Engineering a nanobody against Streptomyces NifU

The target is the nitrogen fixation protein NifU from Streptomyces, possibly just one domain of it. The binding site combines helical surfaces with neighbouring loops and mixes hydrophobic, acidic and histidine side chains.

Target sequence: MPWDDEQARTRVARTEELLTGLDSLPDGLAAARAQAALEALVALYGECLARVVDLAGATGGEQGAGLLRRLAEDELIGHLLLVHDLHPDPVPVRARRAVRELAEELSARGADLEVLELTDTAVRVRLTGGGCGCAAGSPELEQLVREGIAHRAPELERVTVETAPAAPARPLIPVDALLKGVRAPDPVLSARESG

Starting nanobody (VHH) sequence: QVQLVESGGALVQPGGSLRLSCAASGRILSIVYYRWYRQAPGKEREWVAYISNGRGKPLYEDSVKGRFTISRDDARNTVYLQMNSLKPEDTAVYYCAALELTFLGSKEYWGQGTQVTVSS

The predicted pose of the binder on its target:
Amino acid sequence: MPWDDEQARTRVARTEELLTGLDSLPDGLAAARAQAALEALVALYGECLARVVDLAGATGGEQGAGLLRRLAEDELIGHLLLVHDLHPDPVPVRARRAVRELAEELSARGADLEVLELTDTAVRVRLTGGGCGCAAGSPELEQLVREGIAHRAPELERVTVETAPAAPARPLIPVDALLKGVRAPDPVLSARESG
Amino acid sequence: QVQLVESGGALVQPGGSLRLSCAASGRILSIVYYRWYRQAPGKEREWVAYISNGRGKPLYEDSVKGRFTISRDDARNTVYLQMNSLKPEDTAVYYCAALELTFLGSKEYWGQGTQVTVSS
Repeated sequence: MPWDDEQARTRVARTEELLTGLDSLPDGLAAARAQAALEALVALYGECLARVVDLAGATGGEQGAGLLRRLAEDELIGHLLLVHDLHPDPVPVRARRAVRELAEELSARGADLEVLELTDTAVRVRLTGGGCGCAAGSPELEQLVREGIAHRAPELERVTVETAPAAPARPLIPVDALLKGVRAPDPVLSARESG
Repeated sequence: QVQLVESGGALVQPGGSLRLSCAASGRILSIVYYRWYRQAPGKEREWVAYISNGRGKPLYEDSVKGRFTISRDDARNTVYLQMNSLKPEDTAVYYCAALELTFLGSKEYWGQGTQVTVSS
């Protein structure tokens, strides 16, 4: 049975735990041999993957390019391609995709993310808080953005996240309107200053 | 889980050469890239060079291109920075960094640095 994405994440976490256990082996020679064997196995499968990519490219035309796009669009395969430096998309394309996906996730929290500058080595993005204003400037959101970009474009040596305060949420019911017989006030600006 | 140890920093004359080493140990199977950075006194840390574990070619900051070469020795799990035609402005503490990338996320590891001094 093939793994769904959640099962794949679980299996990866278990694999990382097992690999960390190699550092705990009391026999240094055994640990070194195990690591060398794992490196050889990873290199072998990486070469197999490289040959798959080369064969798809040799097909040529739209069929070959289409196959590579579909492989790269799969979350697990695309990650494997990235780890082996075989991903068909260049760094800027992968970074923009990461920003779009992050922006979709952030929109549920009323936040927005946009690219200000992007090169093969650096990206600068603006994180704008949502309607509630509670998300802007949060260290957790900045870290989420940094990690999401690095996960898809690890070659970027500089990721700059600029934060901007959200426009204050307009009160649904102005306080003075609740008091009846009082002139309704303009909406109150209550957002904290930008960070 | 990943340890990086730089070595090879020294005092050299302008025009001289030096090779830095970065020995990696621990859980290095998920390391996808190595980078060299440097920090001169009173200045911000700046990127110098990058090498991937894959097919990608090395990359260099413009001021070192043609003078510095990054390379790997996979048998020793060591990354090198060959520095030629050294100038006084190359004086800095040089740091090795490695990026671990897994399906679950990424983490950056740093060495403690090695001092390079190019005296005029």

All structures and binding changes here are computed predictions, unconfirmed by measurement. Residues are numbered sequentially along each chain. Each variant is compared with the parent sequence, the best design so far, from which it is made.

The first variant is R35Y/R55W. R35 in CDR1 hydrogen-bonds to the target backbone at P154, E155 and L156, while R55 in CDR2 forms a salt bridge with target D54 and touches D85 and L86. Predicted affinity is far lower, and the edits are dropped. No reliable binding mode emerges. Tyrosine probably cannot reproduce arginine's spread of hydrogen bonds, though either edit could be responsible.

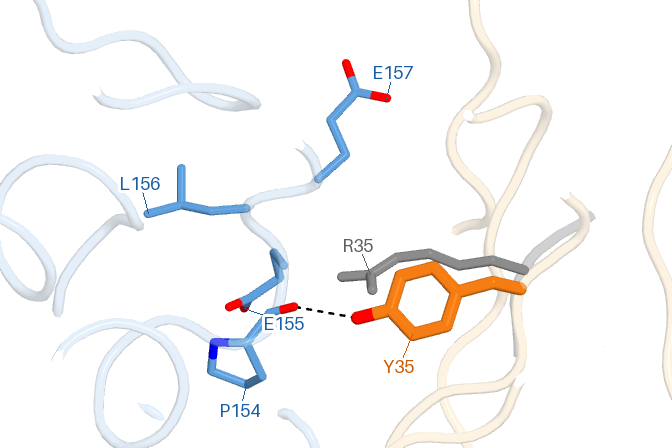
R35Y near target P154, E155, L156 and E157, with the old side chain gray, the new one orange and target residues blue. Only one of the repeated predictions is pictured each time, with dashes for its possible hydrogen bonds; the description keeps to bonds found in a majority of the models.

R55H/L104R changes the same CDR2 arginine and a CDR3 leucine resting on target R9, V12 and A13. Predicted binding is essentially unchanged, so the parent sequence stays. H55 keeps the backbone bond to target D85 without the salt bridge, and R104 only grazes target H151. Neither original side chain appears essential.

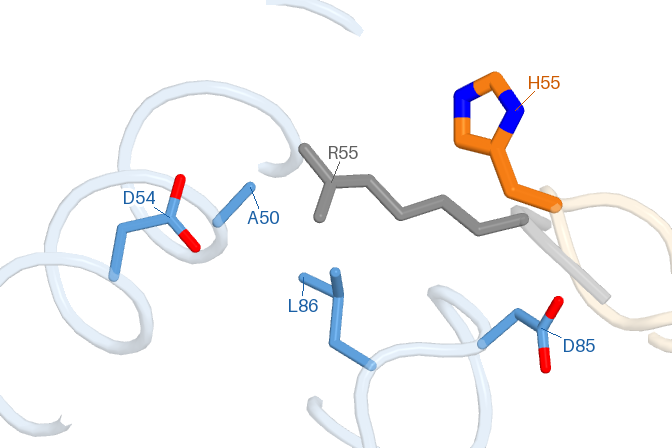
R55H beside target D54, D85 and L86.

G56Y replaces a CDR2 glycine whose backbone bonds to target D85. The edit is predicted to impair binding and is discarded. The complex cannot be modelled with confidence; the loop may need glycine's small size or flexibility.

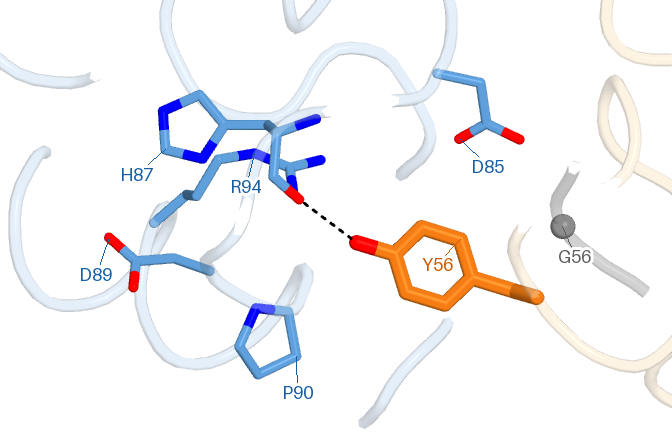
G56Y near target D85, H87 and D89.

Y33H alters a CDR1 tyrosine that lies against target P154 and hydrogen-bonds to E155. This variant is superior by the score and becomes the parent sequence. H33 merely brushes target L82, V83 and P154, but binder R27 gains a salt bridge to target D23, and binder I28 meets target L19 and V42. The smaller ring may let CDR1 settle differently, although its L29 and V32 lose contacts.

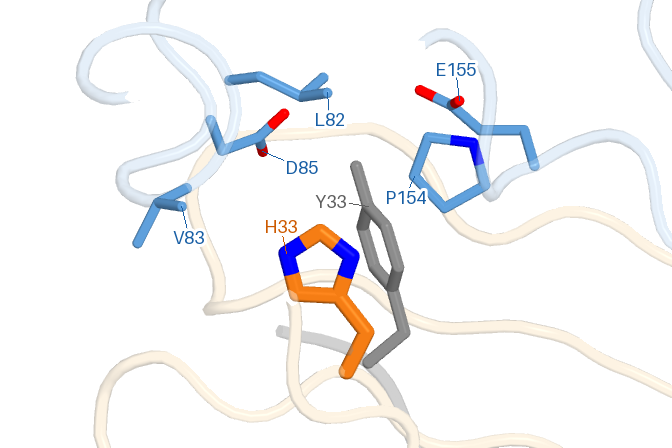
Y33H among target L82, V83, P154 and E155.

R27Q removes the CDR1 arginine that now pairs with target D23 and leans on L19. Predicted affinity is much lower, and arginine stays. The variant has no dependable placement on the target. The lost charge pairing may contribute, but this alone does not establish that the position needs a charge.

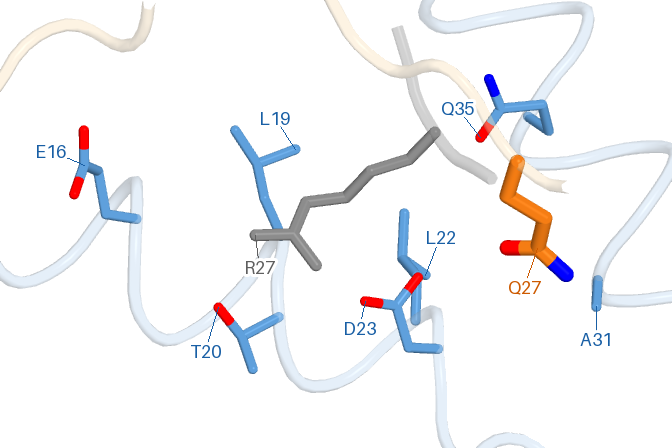
R27Q near target L19, T20 and D23.

In G54R/S106L, the CDR2 glycine has no lasting contact and the CDR3 serine only skims target A150. The pair is predicted to improve binding and is carried forward. R54 lies against target H84, and L106 covers target A150 and H151. Both longer side chains plausibly extend the interface, so neither takes sole credit.

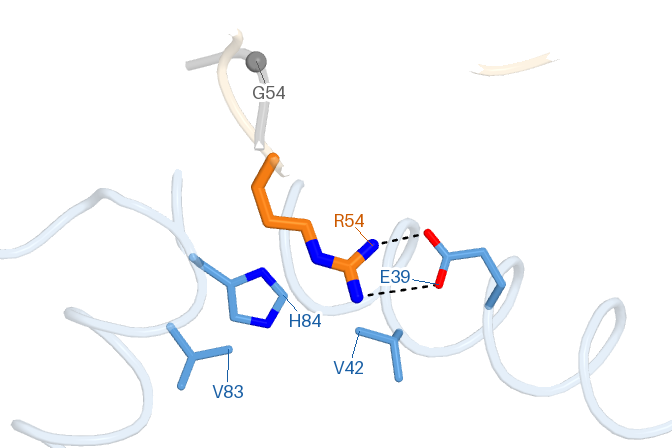
G54R near target V83 and H84, with the old binder laid onto the new pose.

R27N shortens the arginine touching target L19, D23 and Q35. The variant is about level by the score and is not adopted. N27 hydrogen-bonds to the backbone of target L19, perhaps offsetting the lost salt bridge. Charge is therefore dispensable here, and the contacts do not explain why glutamine fares so differently.

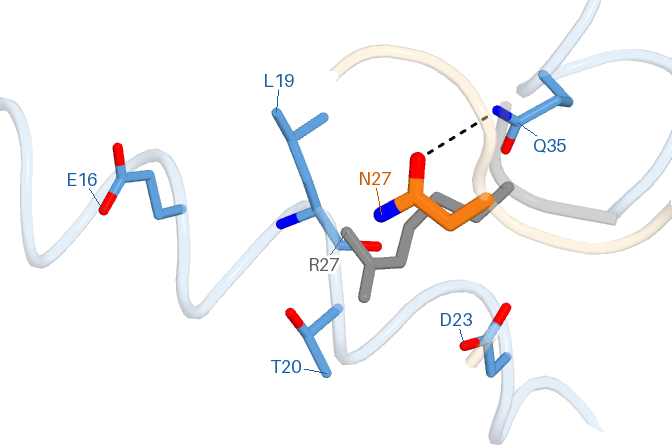
R27N beside target L19, D23 and Q35.

V32L/L99D changes a CDR1 valine on target V83 and a CDR3 leucine on target P154. It is far inferior by the score and is rejected. L32 reaches both target residues, but D99 makes no stable contact, the nanobody shifts, and its L101 and T102 lose their hold on target H151. Placing a carboxylate beside a nonpolar proline is a likely cost, although the edits are not separated.

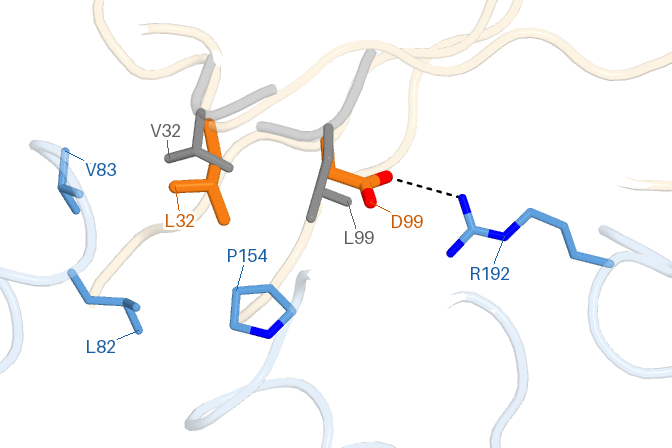
V32L and L99D near target L82, V83 and P154.

K57I/G105N replaces a CDR2 lysine with no persistent contact and a CDR3 glycine that grazes target H151. Predicted affinity is higher, and both edits join the parent sequence. I57 and N105 only brush target D85 and H151, respectively, while binder L106 gains contact with target E147. These light contacts explain little; an effect on loop shape is possible.

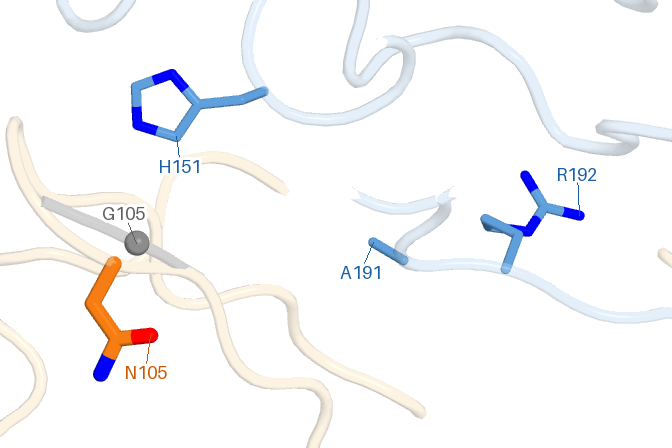
G105N near target H151, A191 and R192.

R54Y/F103S edits the arginine on target H84 and a CDR3 phenylalanine nestled among target V12, E75, L76 and H79. The combination is predicted to impair binding severely and is dropped. Y54 touches target V83 and H84, while S103 hydrogen-bonds to target E16 but loses the ring's packing. An emptied, largely hydrophobic pocket is the likelier cause.

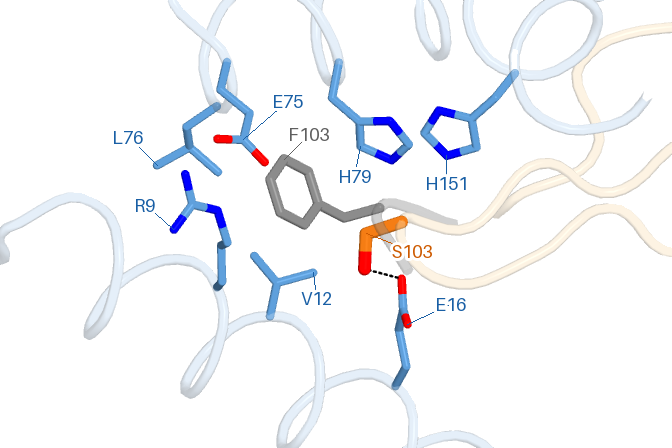
F103S among target V12, E16, L76 and H79.

R55I/F103K changes that phenylalanine along with the arginine lying on target D85 and L86. Predicted affinity is far lower, leaving the parent sequence in place. No convincing complex forms in the model. Burying lysine's charge where the ring sat is probably costly, though I55 may contribute.

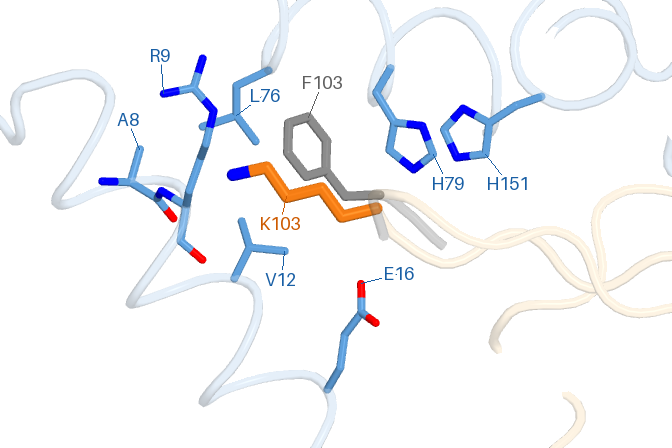
F103K near target V12, L76 and H79, with the variant laid onto the earlier design's pose.

L29F/F103N pairs another replacement of the ring with an edit to the CDR1 leucine touching target L19, L38, E39 and V42. By the score it is greatly inferior, and it is set aside. The nanobody shifts, F29 retains only target L38 and E39, and N103 loses target E75 and L76. Both hydrophobic patches seem less well filled.

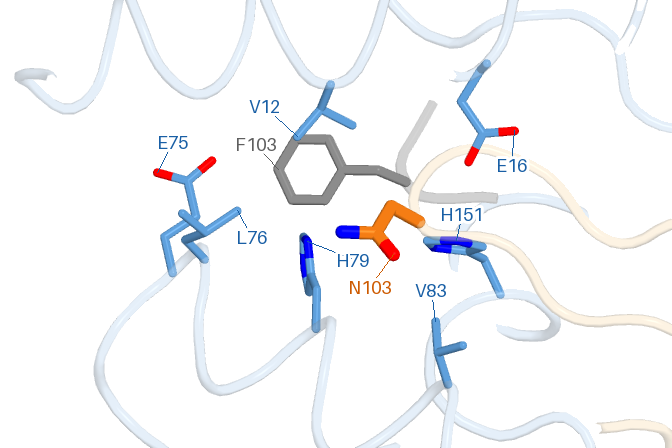
F103N among target V12, E75, L76 and H79.

R27K/F103T alters the arginine paired with target D23 and the same pocket-filling ring. Predicted affinity is lower, so neither edit is kept. K27 hydrogen-bonds to target T20 instead, and T103 packs against only target V12 and H79. Threonine's methyl group may preserve some packing, though the differing partner edits prevent a clean comparison with serine.

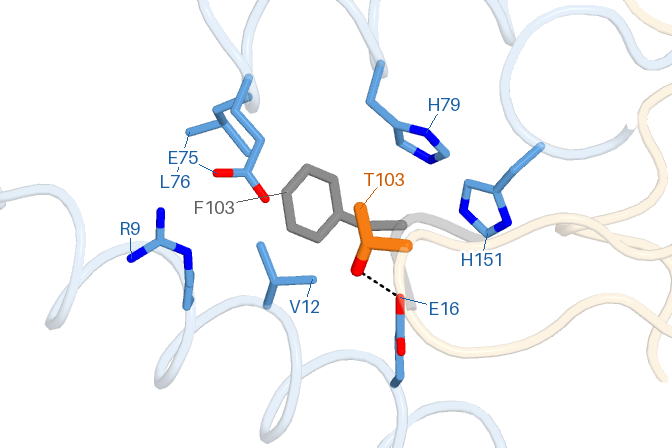
F103T beside target V12, E16 and H79.

N53D gives a negative charge to a CDR2 residue that lightly touches target D85. It is predicted to impair binding and is not retained. D53 makes a backbone hydrogen bond to target D85, but binder R54 leaves target H84 and binder R35 loses its bond to target E155. Repulsion between the neighbouring carboxylates may drive this rearrangement.

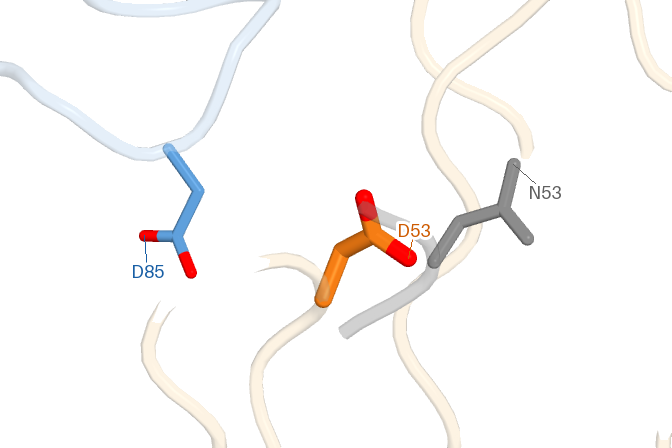
N53D beside target D85.

R35F/R55H replaces the arginines that engage the target's P154 to E157 loop and its D85 and L86. The variant is far inferior by the score and is discarded. Its position on the target is uncertain. Because R55H was tolerated in an earlier pairing, suspicion falls on F35, whose side chain cannot donate hydrogen bonds to the target backbone.

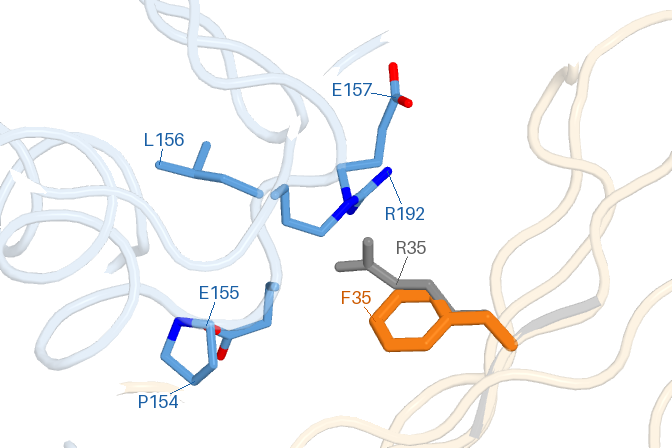
R35F near target P154 to E157, with the variant laid onto the earlier design's pose.

R27T/L101R edits the partner of target D23 and a CDR3 leucine against target H79, L82 and H151. Predicted affinity hardly moves, and the parent sequence stands. T27 only skims target Q35 and E39, whereas R101 still packs against target L82 and H151 and adds hydrogen bonds to the latter. Arginine's aliphatic stem probably stands in for leucine.

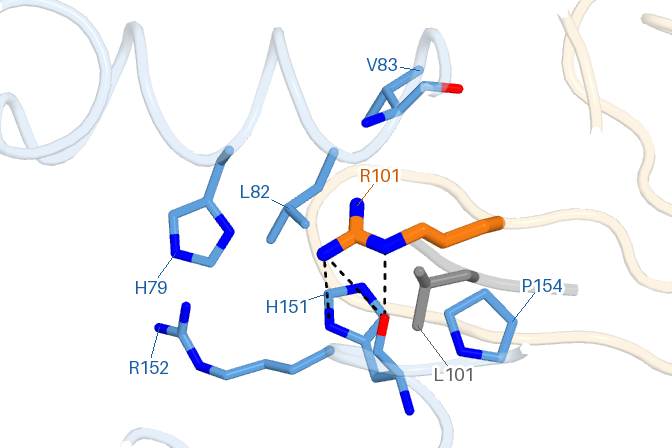
L101R among target H79, L82 and H151.

F103D/E108K changes the pocket phenylalanine and a CDR3 glutamate that has no regular target contact. The edits are predicted to impair binding greatly and are dropped. No trustworthy binding mode results. Aspartate is short, costly to bury and possibly repelled by target E16 and E75.

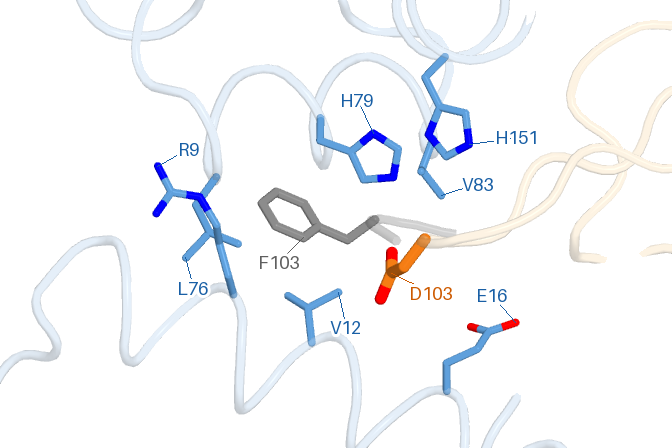
F103D near target V12, E16, L76 and H79.

V32L/F103D combines the same replacement of the ring with enlargement of the valine on target V83. Predicted affinity is again far lower, and the variant is rejected. The model cannot place it reliably. Aspartate at 103 is the likely common cause, although V32L is never tested alone.

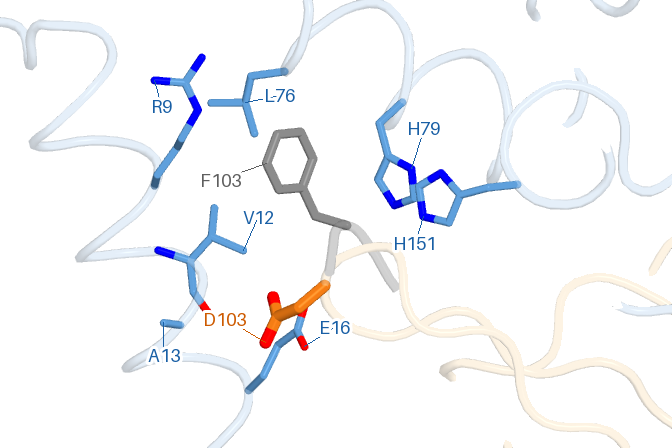
F103D near target V12, L76 and H79, with the variant laid onto the earlier design's pose.

The best design overall carries Y33H/G54R/K57I/G105N/S106L. It is far superior to the start by the score, and its interface is predicted with moderate confidence.

Final sequence: QVQLVESGGALVQPGGSLRLSCAASGRILSIVHYRWYRQAPGKEREWVAYISNRRGIPLYEDSVKGRFTISRDDARNTVYLQMNSLKPEDTAVYYCAALELTFLNLKEYWGQGTQVTVSS

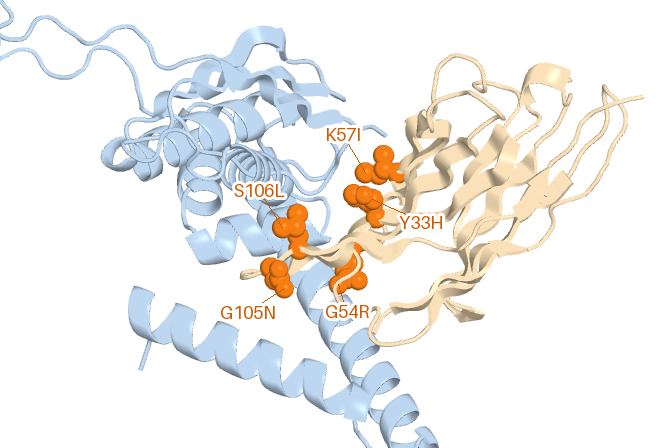
The final complex, with the target pale blue, the binder pale orange and side chains that differ from the start as orange spheres.

Against this target, the predictions favor a binder with two apparent anchors: phenylalanine at 103, filling the pocket of target V12, E75, L76 and H79, and arginine at 35, bonding to the target backbone from P154 to L156. Around them, they favor aliphatic side chains at binder positions 29, 32 and 99, histidine over tyrosine at 33, and glycine at 56. Binder R54 with L106, and I57 with N105, are favored as pairs. Positions 55, 101 and 104 accept some change, while 27 tolerates asparagine but not glutamine. The edits to avoid, judged mostly from paired changes, are small polar or charged residues at 103, aromatic rings at 35, and carboxylates at 53 or 99, where they face the target's acidic D85 or nonpolar P154.